# Reading the interface of a Cas2 minibinder

The target was the CRISPR-associated endoribonuclease Cas2 from Methanopyrus kandleri.

Target sequence: MGVLGGPSPRLRLYVYDFKEPGGEAERRKLRELLESHGAFRLQYSTYALLAEPEVHARVLRRVVARVDFEEGDSLIVVPMCRRCLRVARWVDAEGVRGLRF

Starting minibinder: MSPKELKQARKARANYKEADRKFMKYNQEYLARKKKQGKASKAEDAKHEKLRKDQQNAWLEYEKFMPPAYFSEEGIRNSTREDNRYLGLPEDQ

Structure prediction before any mutation:
Amino acid sequence: MGVLGGPSPRLRLYVYDFKEPGGEAERRKLRELLESHGAFRLQYSTYALLAEPEVHARVLRRVVARVDFEEGDSLIVVPMCRRCLRVARWVDAEGVRGLRF
Amino acid sequence: MSPKELKQARKARANYKEADRKFMKYNQEYLARKKKQGKASKAEDAKHEKLRKDQQNAWLEYEKFMPPAYFSEEGIRNSTREDNRYLGLPEDQ
Repeated sequence: MGVLGGPSPRLRLYVYDFKEPGGEAERRKLRELLESHGAFRLQYSTYALLAEPEVHARVLRRVVARVDFEEGDSLIVVPMCRRCLRVARWVDAEGVRGLRF
Repeated sequence: MSPKELKQARKARANYKEADRKFMKYNQEYLARKKKQGKASKAEDAKHEKLRKDQQNAWLEYEKFMPPAYFSEEGIRNSTREDNRYLGLPEDQ
């Protein structure tokens, strides 16, 4: 329960890796599921979802029900609070900066 | 939390809820059109991004009033129990 007596939204990263052949179909299922819940793509195979804990759990139950994981395939879900986000770094061709999305 | 801080927290939550509602409503319409047409217009992409940023910014303001869940053993335990309950897993897993 949040400080105001109801569920509070949580930011979590969904990071996946699916092997070929066959991985594209499973990646598409996962991307569509995440996007339909409002997830934002940070980079290839990484989504950020801002939602209450029950919604995150529902997404995971749907992943288990709908996405086929073969040997070597994975999904990692990483919680991100504001303090951790403040120190996160993004590195690309323009250099090093804070993570913003 | 002081009465002043509670008032600020309630306002931040209301702002987040409204931004979230607007984004989620448009997101559903946006994804449906994109699937049907194969691609969103430049204007549709811009509106989607604006509403997403509004939701994110409202969350950042609201999150300031939430206890840091992962910076104490109690916070970790509470978050783990909450998630396990929703997932149907044993409390201590």

All structures here were computed, so every effect on binding is a prediction rather than a measurement.

## 1. Positions 60, 62 and 63

With binder leucine 60 to aspartate, tyrosine 62 to tryptophan and glutamate 63 to leucine, all in helix 2, the modelled complex seemed more loosely bound than the start. Trp62 reached target Ser8 as well as Pro9. The salt bridge to target Arg82 moved to Asp60, while Leu63 could only rest against that arginine. Position 63 may have been the better place for an acid.

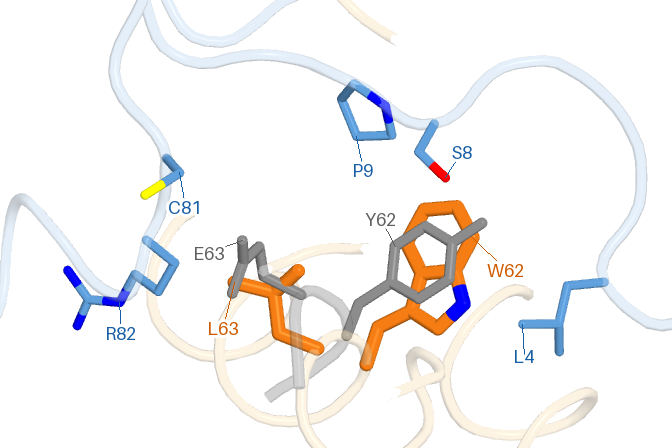
Tyrosine 62 to tryptophan and glutamate 63 to leucine near target Ser8, Pro9 and Arg82, with old side chains gray, new ones orange and target residues blue. Each close-up shows one of several predicted models, with close polar atoms joined by dashes; the text counts only contacts that most of the models share.

## 2. Positions 68 and 71

For proline 68 to asparagine and phenylalanine 71 to glutamate, in the loop after helix 2, the prediction was better binding. Position 68 shifted from target Arg83 to Cys81, and Glu71 traded aromatic packing against both for a salt bridge with Arg83. Charge pairing plausibly helped, though neither replacement was tested alone. This variant became the current lead.

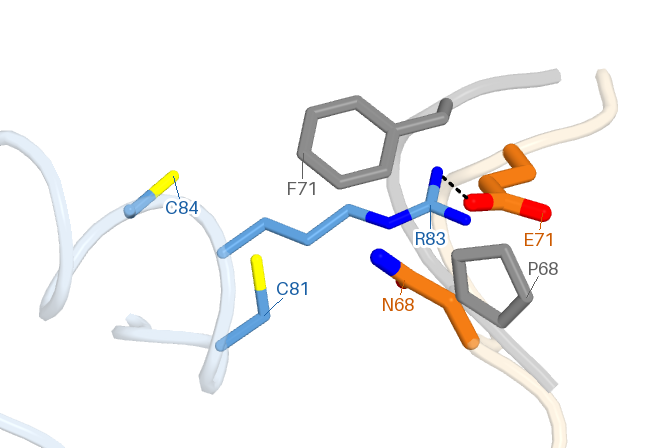
Proline 68 to asparagine and phenylalanine 71 to glutamate beside target Cys81 and Arg83.

## 3. Positions 23 and 53

Checked in silico, phenylalanine 23 to isoleucine with lysine 53 to glutamate looked like a downgrade from the current lead. In helix 1, Phe23 had covered target Gly38, whereas Ile23 found no lasting partner. Glu53 in helix 2 only grazed target Arg100. Glycine leaves backbone exposed, which a flat ring may cover better than a short, branched chain.

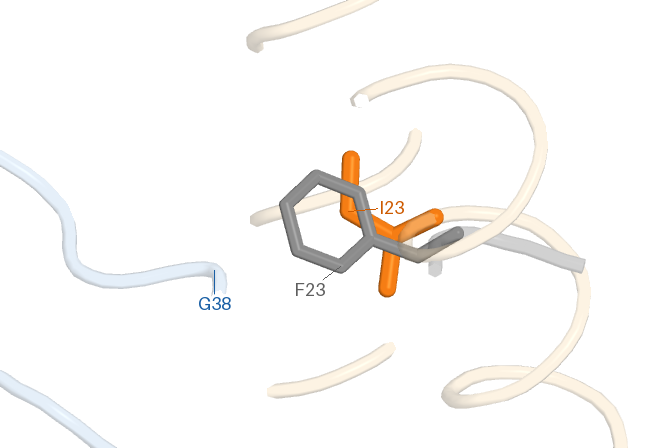
Phenylalanine 23 to isoleucine near target Gly38.

## 4. Positions 10, 56 and 69

With arginine 10 to glutamate, glutamine 56 to phenylalanine and alanine 69 to proline, the modelled complex seemed more tightly bound. Phe56 in helix 2 gave up a hydrogen bond to the backbone of target Phe101 but still lay against that residue. Loop residue Pro69 settled onto target Arg10, and binder Glu10 stayed against target Leu4. Aromatic packing and a stiffer loop could both have contributed. All three replacements were carried forward.

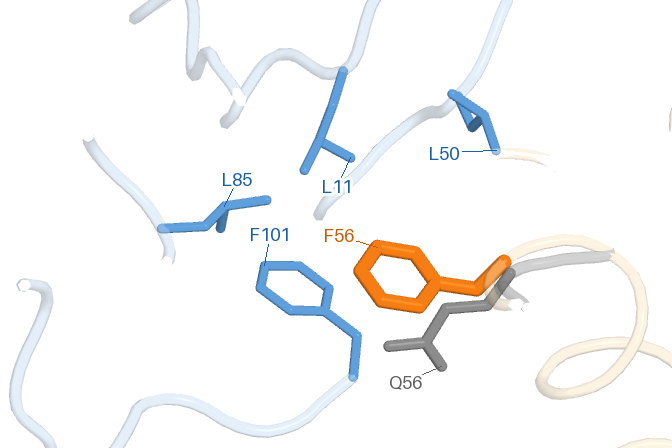
Glutamine 56 to phenylalanine among target Leu11, Leu50, Leu85 and Phe101.

## 5. Positions 66 and 71

For the loop replacements methionine 66 to glutamate and glutamate 71 to arginine, the prediction was little difference, and the current lead stood. Met66 had leaned on target Ser8; Glu66 hydrogen-bonded to it and to the target's Val3 backbone. Arg71 turned the salt bridge with target Arg83 into a meeting of like charges. A gain and a loss may have cancelled.

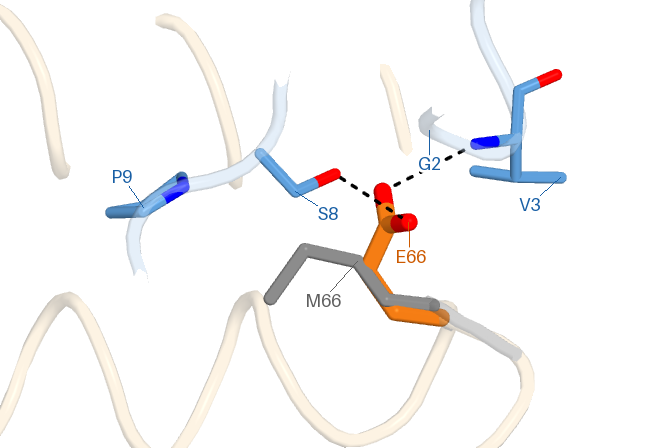
Methionine 66 to glutamate near target Gly2, Val3 and Ser8.

## 6. Positions 16, 27 and 60

In the model, tyrosine 16 to leucine, asparagine 27 to tyrosine and leucine 60 to glutamate looked like a large downgrade. Leu16 kept target Pro9 but lost Leu50. Tyr27 left the target's Glu35 backbone for Gly38, Ala39 and Phe40, while binder Phe23 and Met24 lost contacts with target Gly38 and His37, respectively. Glu60 still touched target Arg82. The bulky tyrosine may have displaced its helix 1 neighbours.

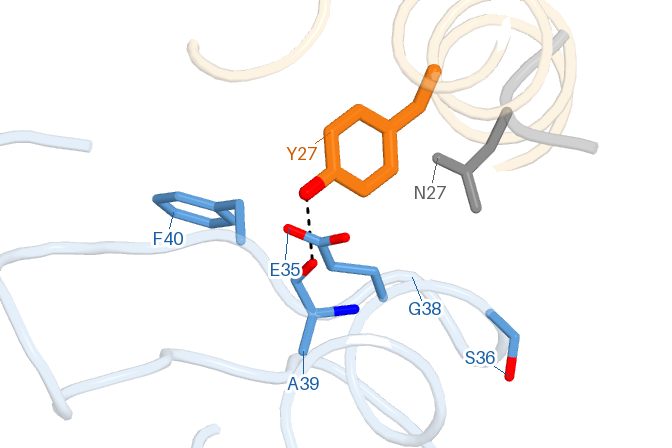
Asparagine 27 to tyrosine near target Glu35, Gly38, Ala39 and Phe40.

## 7. Positions 60 and 82

With leucine 60 to aspartate and glutamate 82 to glutamine, the modelled complex seemed about as tightly bound, and neither was kept. Asp60 added a salt bridge to target Arg82, while binder Gln82 in helix 3 drew away from target Pro53. Either the effects offset each other or both were small, as exposed salt bridges often contribute little.

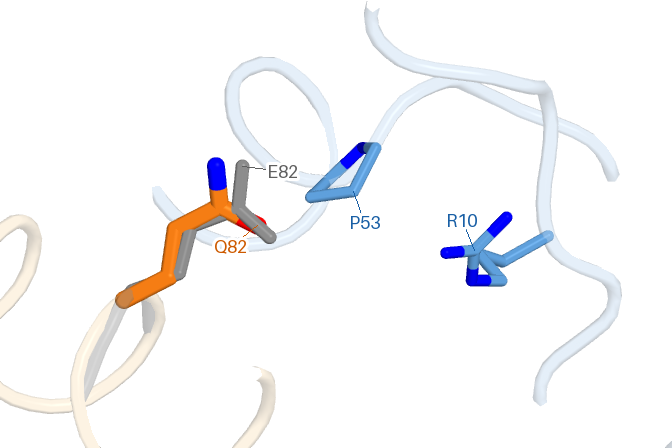
Glutamate 82 to glutamine near target Arg10 and Pro53.

## 8. Positions 14, 16 and 60

For alanine 14 to leucine, tyrosine 16 to phenylalanine and leucine 60 to aspartate, the prediction was slightly worse binding. Position 14 remained off the interface, and Asp60 again paired with target Arg82. Phe16, like leucine before it, held target Pro9 but lost Leu50, suggesting that tyrosine's full reach was useful.

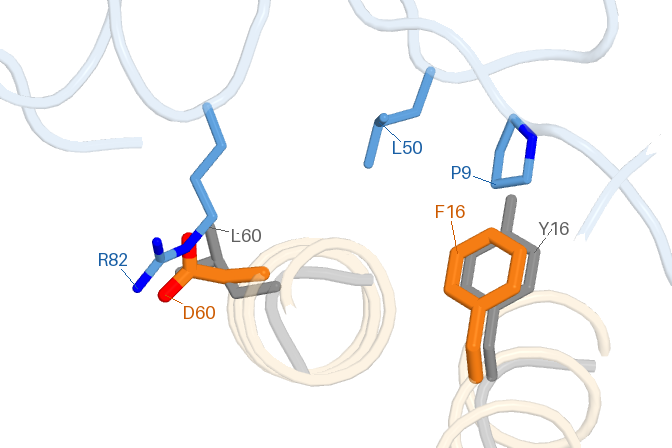
Tyrosine 16 to phenylalanine and leucine 60 to aspartate with target Pro9, Leu50 and Arg82.

## 9. Positions 63 and 66

Checked in silico, glutamate 63 to aspartate with methionine 66 to glutamine looked like a slight upgrade. In the current lead, Glu63 merely rested against target Arg82; the shorter Asp63 formed a salt bridge as well. Gln66 exchanged packing against target Ser8 for a hydrogen bond to the target's Val3 backbone. Better-placed polar groups probably helped, and both replacements were kept.

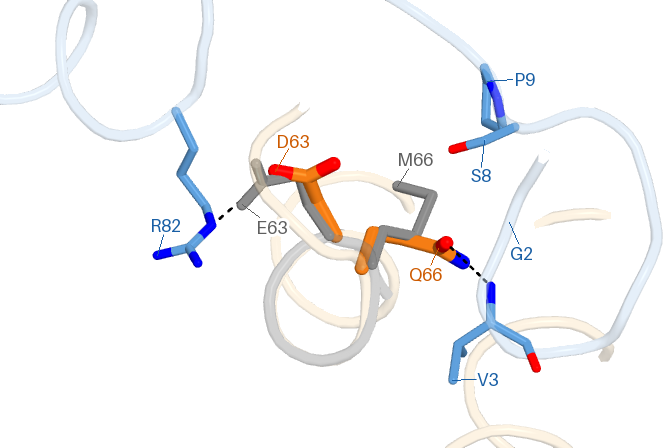
Glutamate 63 to aspartate and methionine 66 to glutamine near target Val3, Ser8 and Arg82.

## 10. Positions 68 and 69

With asparagine 68 to aspartate and proline 69 to leucine, the modelled complex seemed more loosely bound. Asp68 left target Cys81 for a salt bridge with Arg83, and Leu69 still lay against target Arg10. These contacts did not readily explain the decline, though the loop may have missed proline's rigidity.

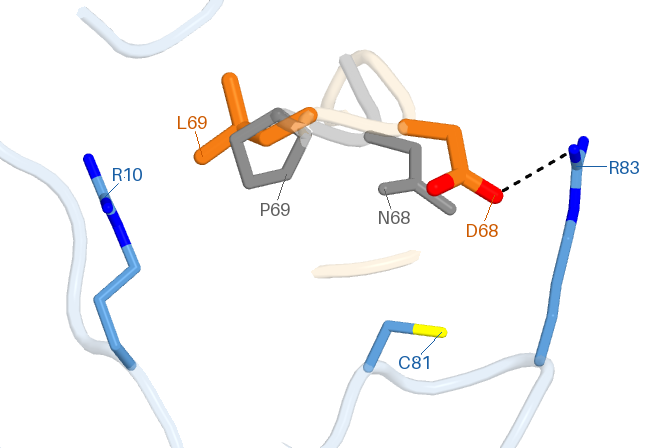
Asparagine 68 to aspartate and proline 69 to leucine near target Arg10, Cys81 and Arg83.

## 11. Positions 68 and 83

For asparagine 68 to aspartate with aspartate 83 to glutamine, the prediction was worse binding. This time Asp68 stayed on target Cys81. In helix 3, neutral Gln83 offered target Arg12 a hydrogen bond in place of a salt bridge. Losing that charge pair was a plausible cause, but Asp68, shared with the previous variant, could not be excluded.

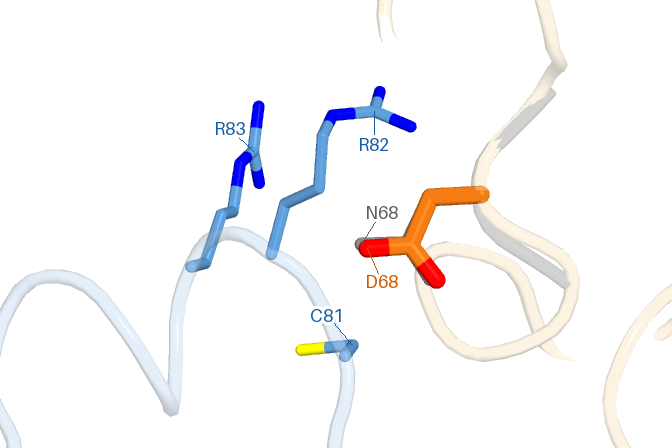
Asparagine 68 to aspartate beside target Cys81, Arg82 and Arg83.

## 12. Positions 24 and 63

In the model, methionine 24 to isoleucine with aspartate 63 to glutamine looked like a downgrade. Ile24 only brushed target His37 and Gly38, where the longer, flexible methionine had fitted, and uncharged Gln63 lost the salt bridge to target Arg82. Either loss could have been responsible.

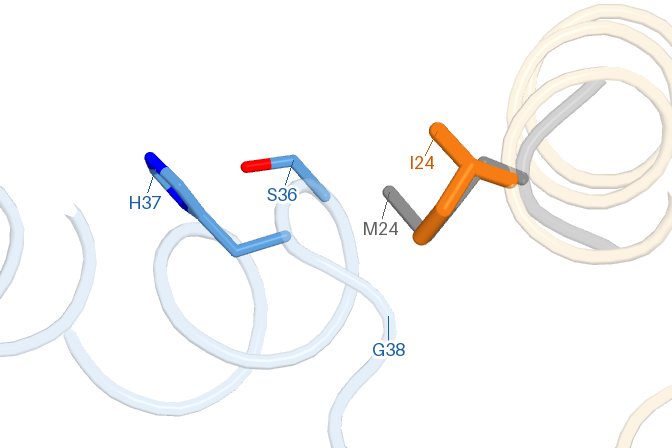
Methionine 24 to isoleucine near target Ser36, His37 and Gly38.

## 13. Positions 17 and 62

With lysine 17 to leucine and tyrosine 62 to leucine, the modelled complex seemed about as tightly bound, and the current lead stayed. Leu17 in helix 1 lost the salt bridge to target Glu52, while Leu62 preserved packing against target Pro9. Neither the bridge nor the ring appeared essential, although a new pairing of binder Glu82 with target Arg10 may have compensated.

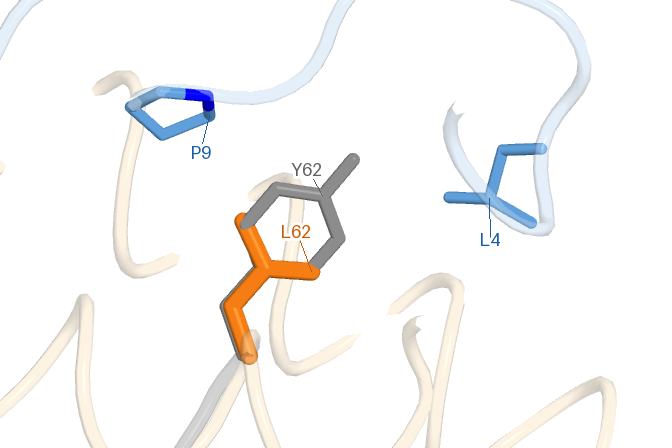
Tyrosine 62 to leucine near target Leu4 and Pro9.

## 14. Positions 27, 52 and 64

For asparagine 27 to histidine, arginine 52 to methionine and lysine 64 to glutamate, the prediction was worse binding. His27 retained the hydrogen bond to the target's Glu35 backbone, and Glu64 gained a salt bridge with target Arg82. Met52 in helix 2 touched target Phe40 and Phe101 but could not supply arginine's hydrogen bond to the Phe101 backbone, possibly the costlier change.

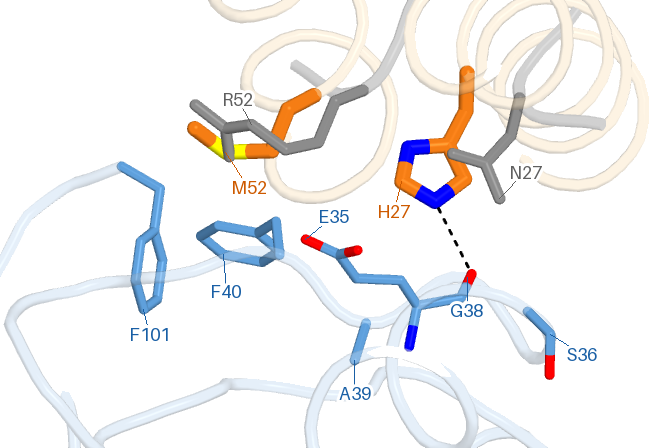
Asparagine 27 to histidine and arginine 52 to methionine near target Glu35, Phe40 and Phe101.

## 15. Positions 13, 55 and 66

Checked in silico, arginine 13 to methionine, glutamine 55 to isoleucine and glutamine 66 to tyrosine looked like a downgrade. Met13 reached target Pro7 as well as Leu4, and Ile55 stayed on target Leu50. Tyr66 touched target Gly2 and Ser8 and hydrogen-bonded to Arg10 instead of Val3. Binder Met1 and Ala9 lost their hold on the target's N-terminal segment, but no single cause stood out.

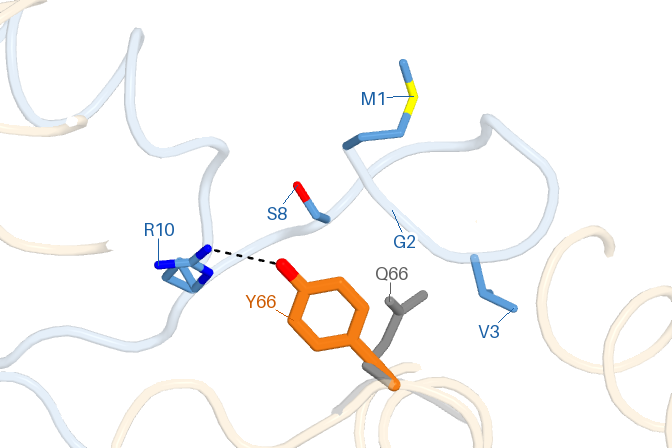
Glutamine 66 to tyrosine among target Gly2, Val3, Ser8 and Arg10.

## 16. Positions 6 and 67

With leucine 6 to isoleucine and proline 67 to tryptophan, the modelled complex seemed slightly more loosely bound. Ile6 in helix 1 nearly lost contact with target Leu4, perhaps because it branches closer to the backbone. In the loop, Trp67 only skimmed target Val3, as proline had, despite its bulk.

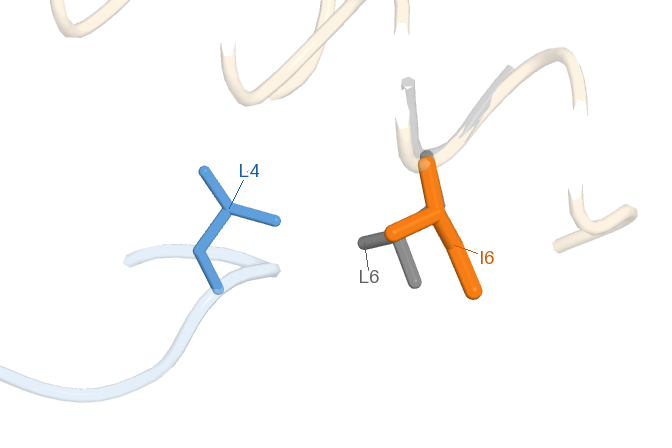
Leucine 6 to isoleucine beside target Leu4.

## 17. Positions 70 and 83

For tyrosine 70 to serine and aspartate 83 to tryptophan, the prediction was worse binding. Small Ser70 gave up most of the loop tyrosine's packing against target Pro79 and Cys81. Trp83 lay against target Arg12 and Val77 but could form no salt bridge. Its added surface apparently failed to repay those losses.

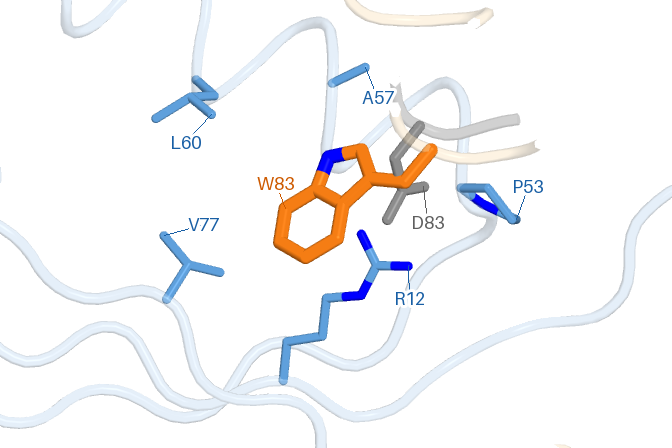
Aspartate 83 to tryptophan near target Arg12, Leu60 and Val77.

## 18. Positions 13, 20 and 82

In the model, arginine 13 to glutamate, aspartate 20 to serine and glutamate 82 to isoleucine looked like a slight upgrade. Glu13 kept target Leu4 and added Pro7, which binder Tyr16, Lys17 and Tyr62 now also engaged. Ile82 extended its packing from target Pro53 to Glu54, where removing a like charge may have helped. Position 20 had no stable partner before or after. All three replacements were kept.

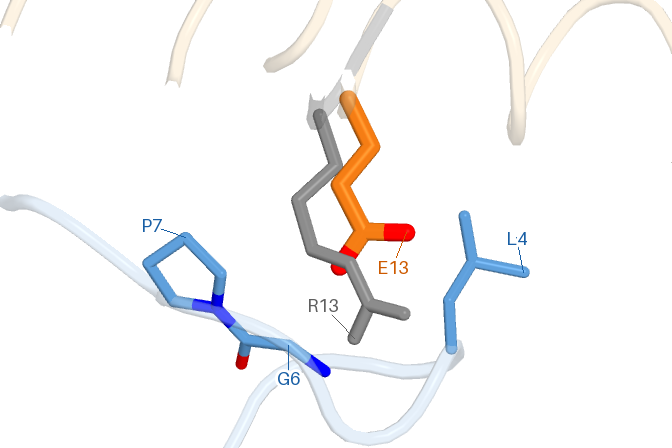
Arginine 13 to glutamate near target Leu4, Gly6 and Pro7.

## The resulting design and what the target wants

Variant 18 was the best overall, with predicted binding far better than the start. It also carried the replacements from variants 2, 4 and 9.

Final sequence: MSPKELKQAEKAEANYKEASRKFMKYNQEYLARKKKQGKASKAEDAKHEKLRKDQFNAWLEYDKFQPNPYESEEGIRNSTRIDNRYLGLPEDQ

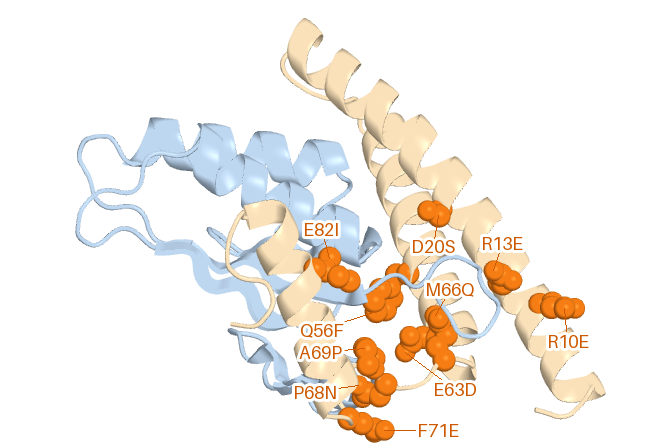
The final complex, with the target pale blue, the binder pale orange and side chains that differ from the start as orange spheres.

Because every variant combined replacements, preferences at single positions remained inferences. The predictions favored well-placed acids facing the target's arginines: binder Asp63 against Arg82, binder Asp83 against Arg12 and, less certainly, binder Glu71 against Arg83. Further acids at binder positions 60, 64 or 68 brought no evident benefit, even when they formed salt bridges.

For packing, the predictions favored aromatic side chains: Tyr16 on target Pro7 and Pro9, Phe23 on target Gly38, Phe56 on target Leu11 and Phe101, and Tyr70 on target Pro79 and Cys81. Binder Trp59 sat against target Pro9, Leu11 and Leu50 but was never varied. The favored binder also had a flexible Met24, a rigid Pro69 and a nonpolar Ile82, with Asn27, Arg52 and Gln66 supplying hydrogen bonds.

The predictions disfavored variants that put isoleucine at binder positions 6, 23 or 24, shortened the tyrosines at 16 or 70, placed a ring at 27, or removed the charge at 63 or 83. New contacts often failed to make up for disturbing those already well fitted.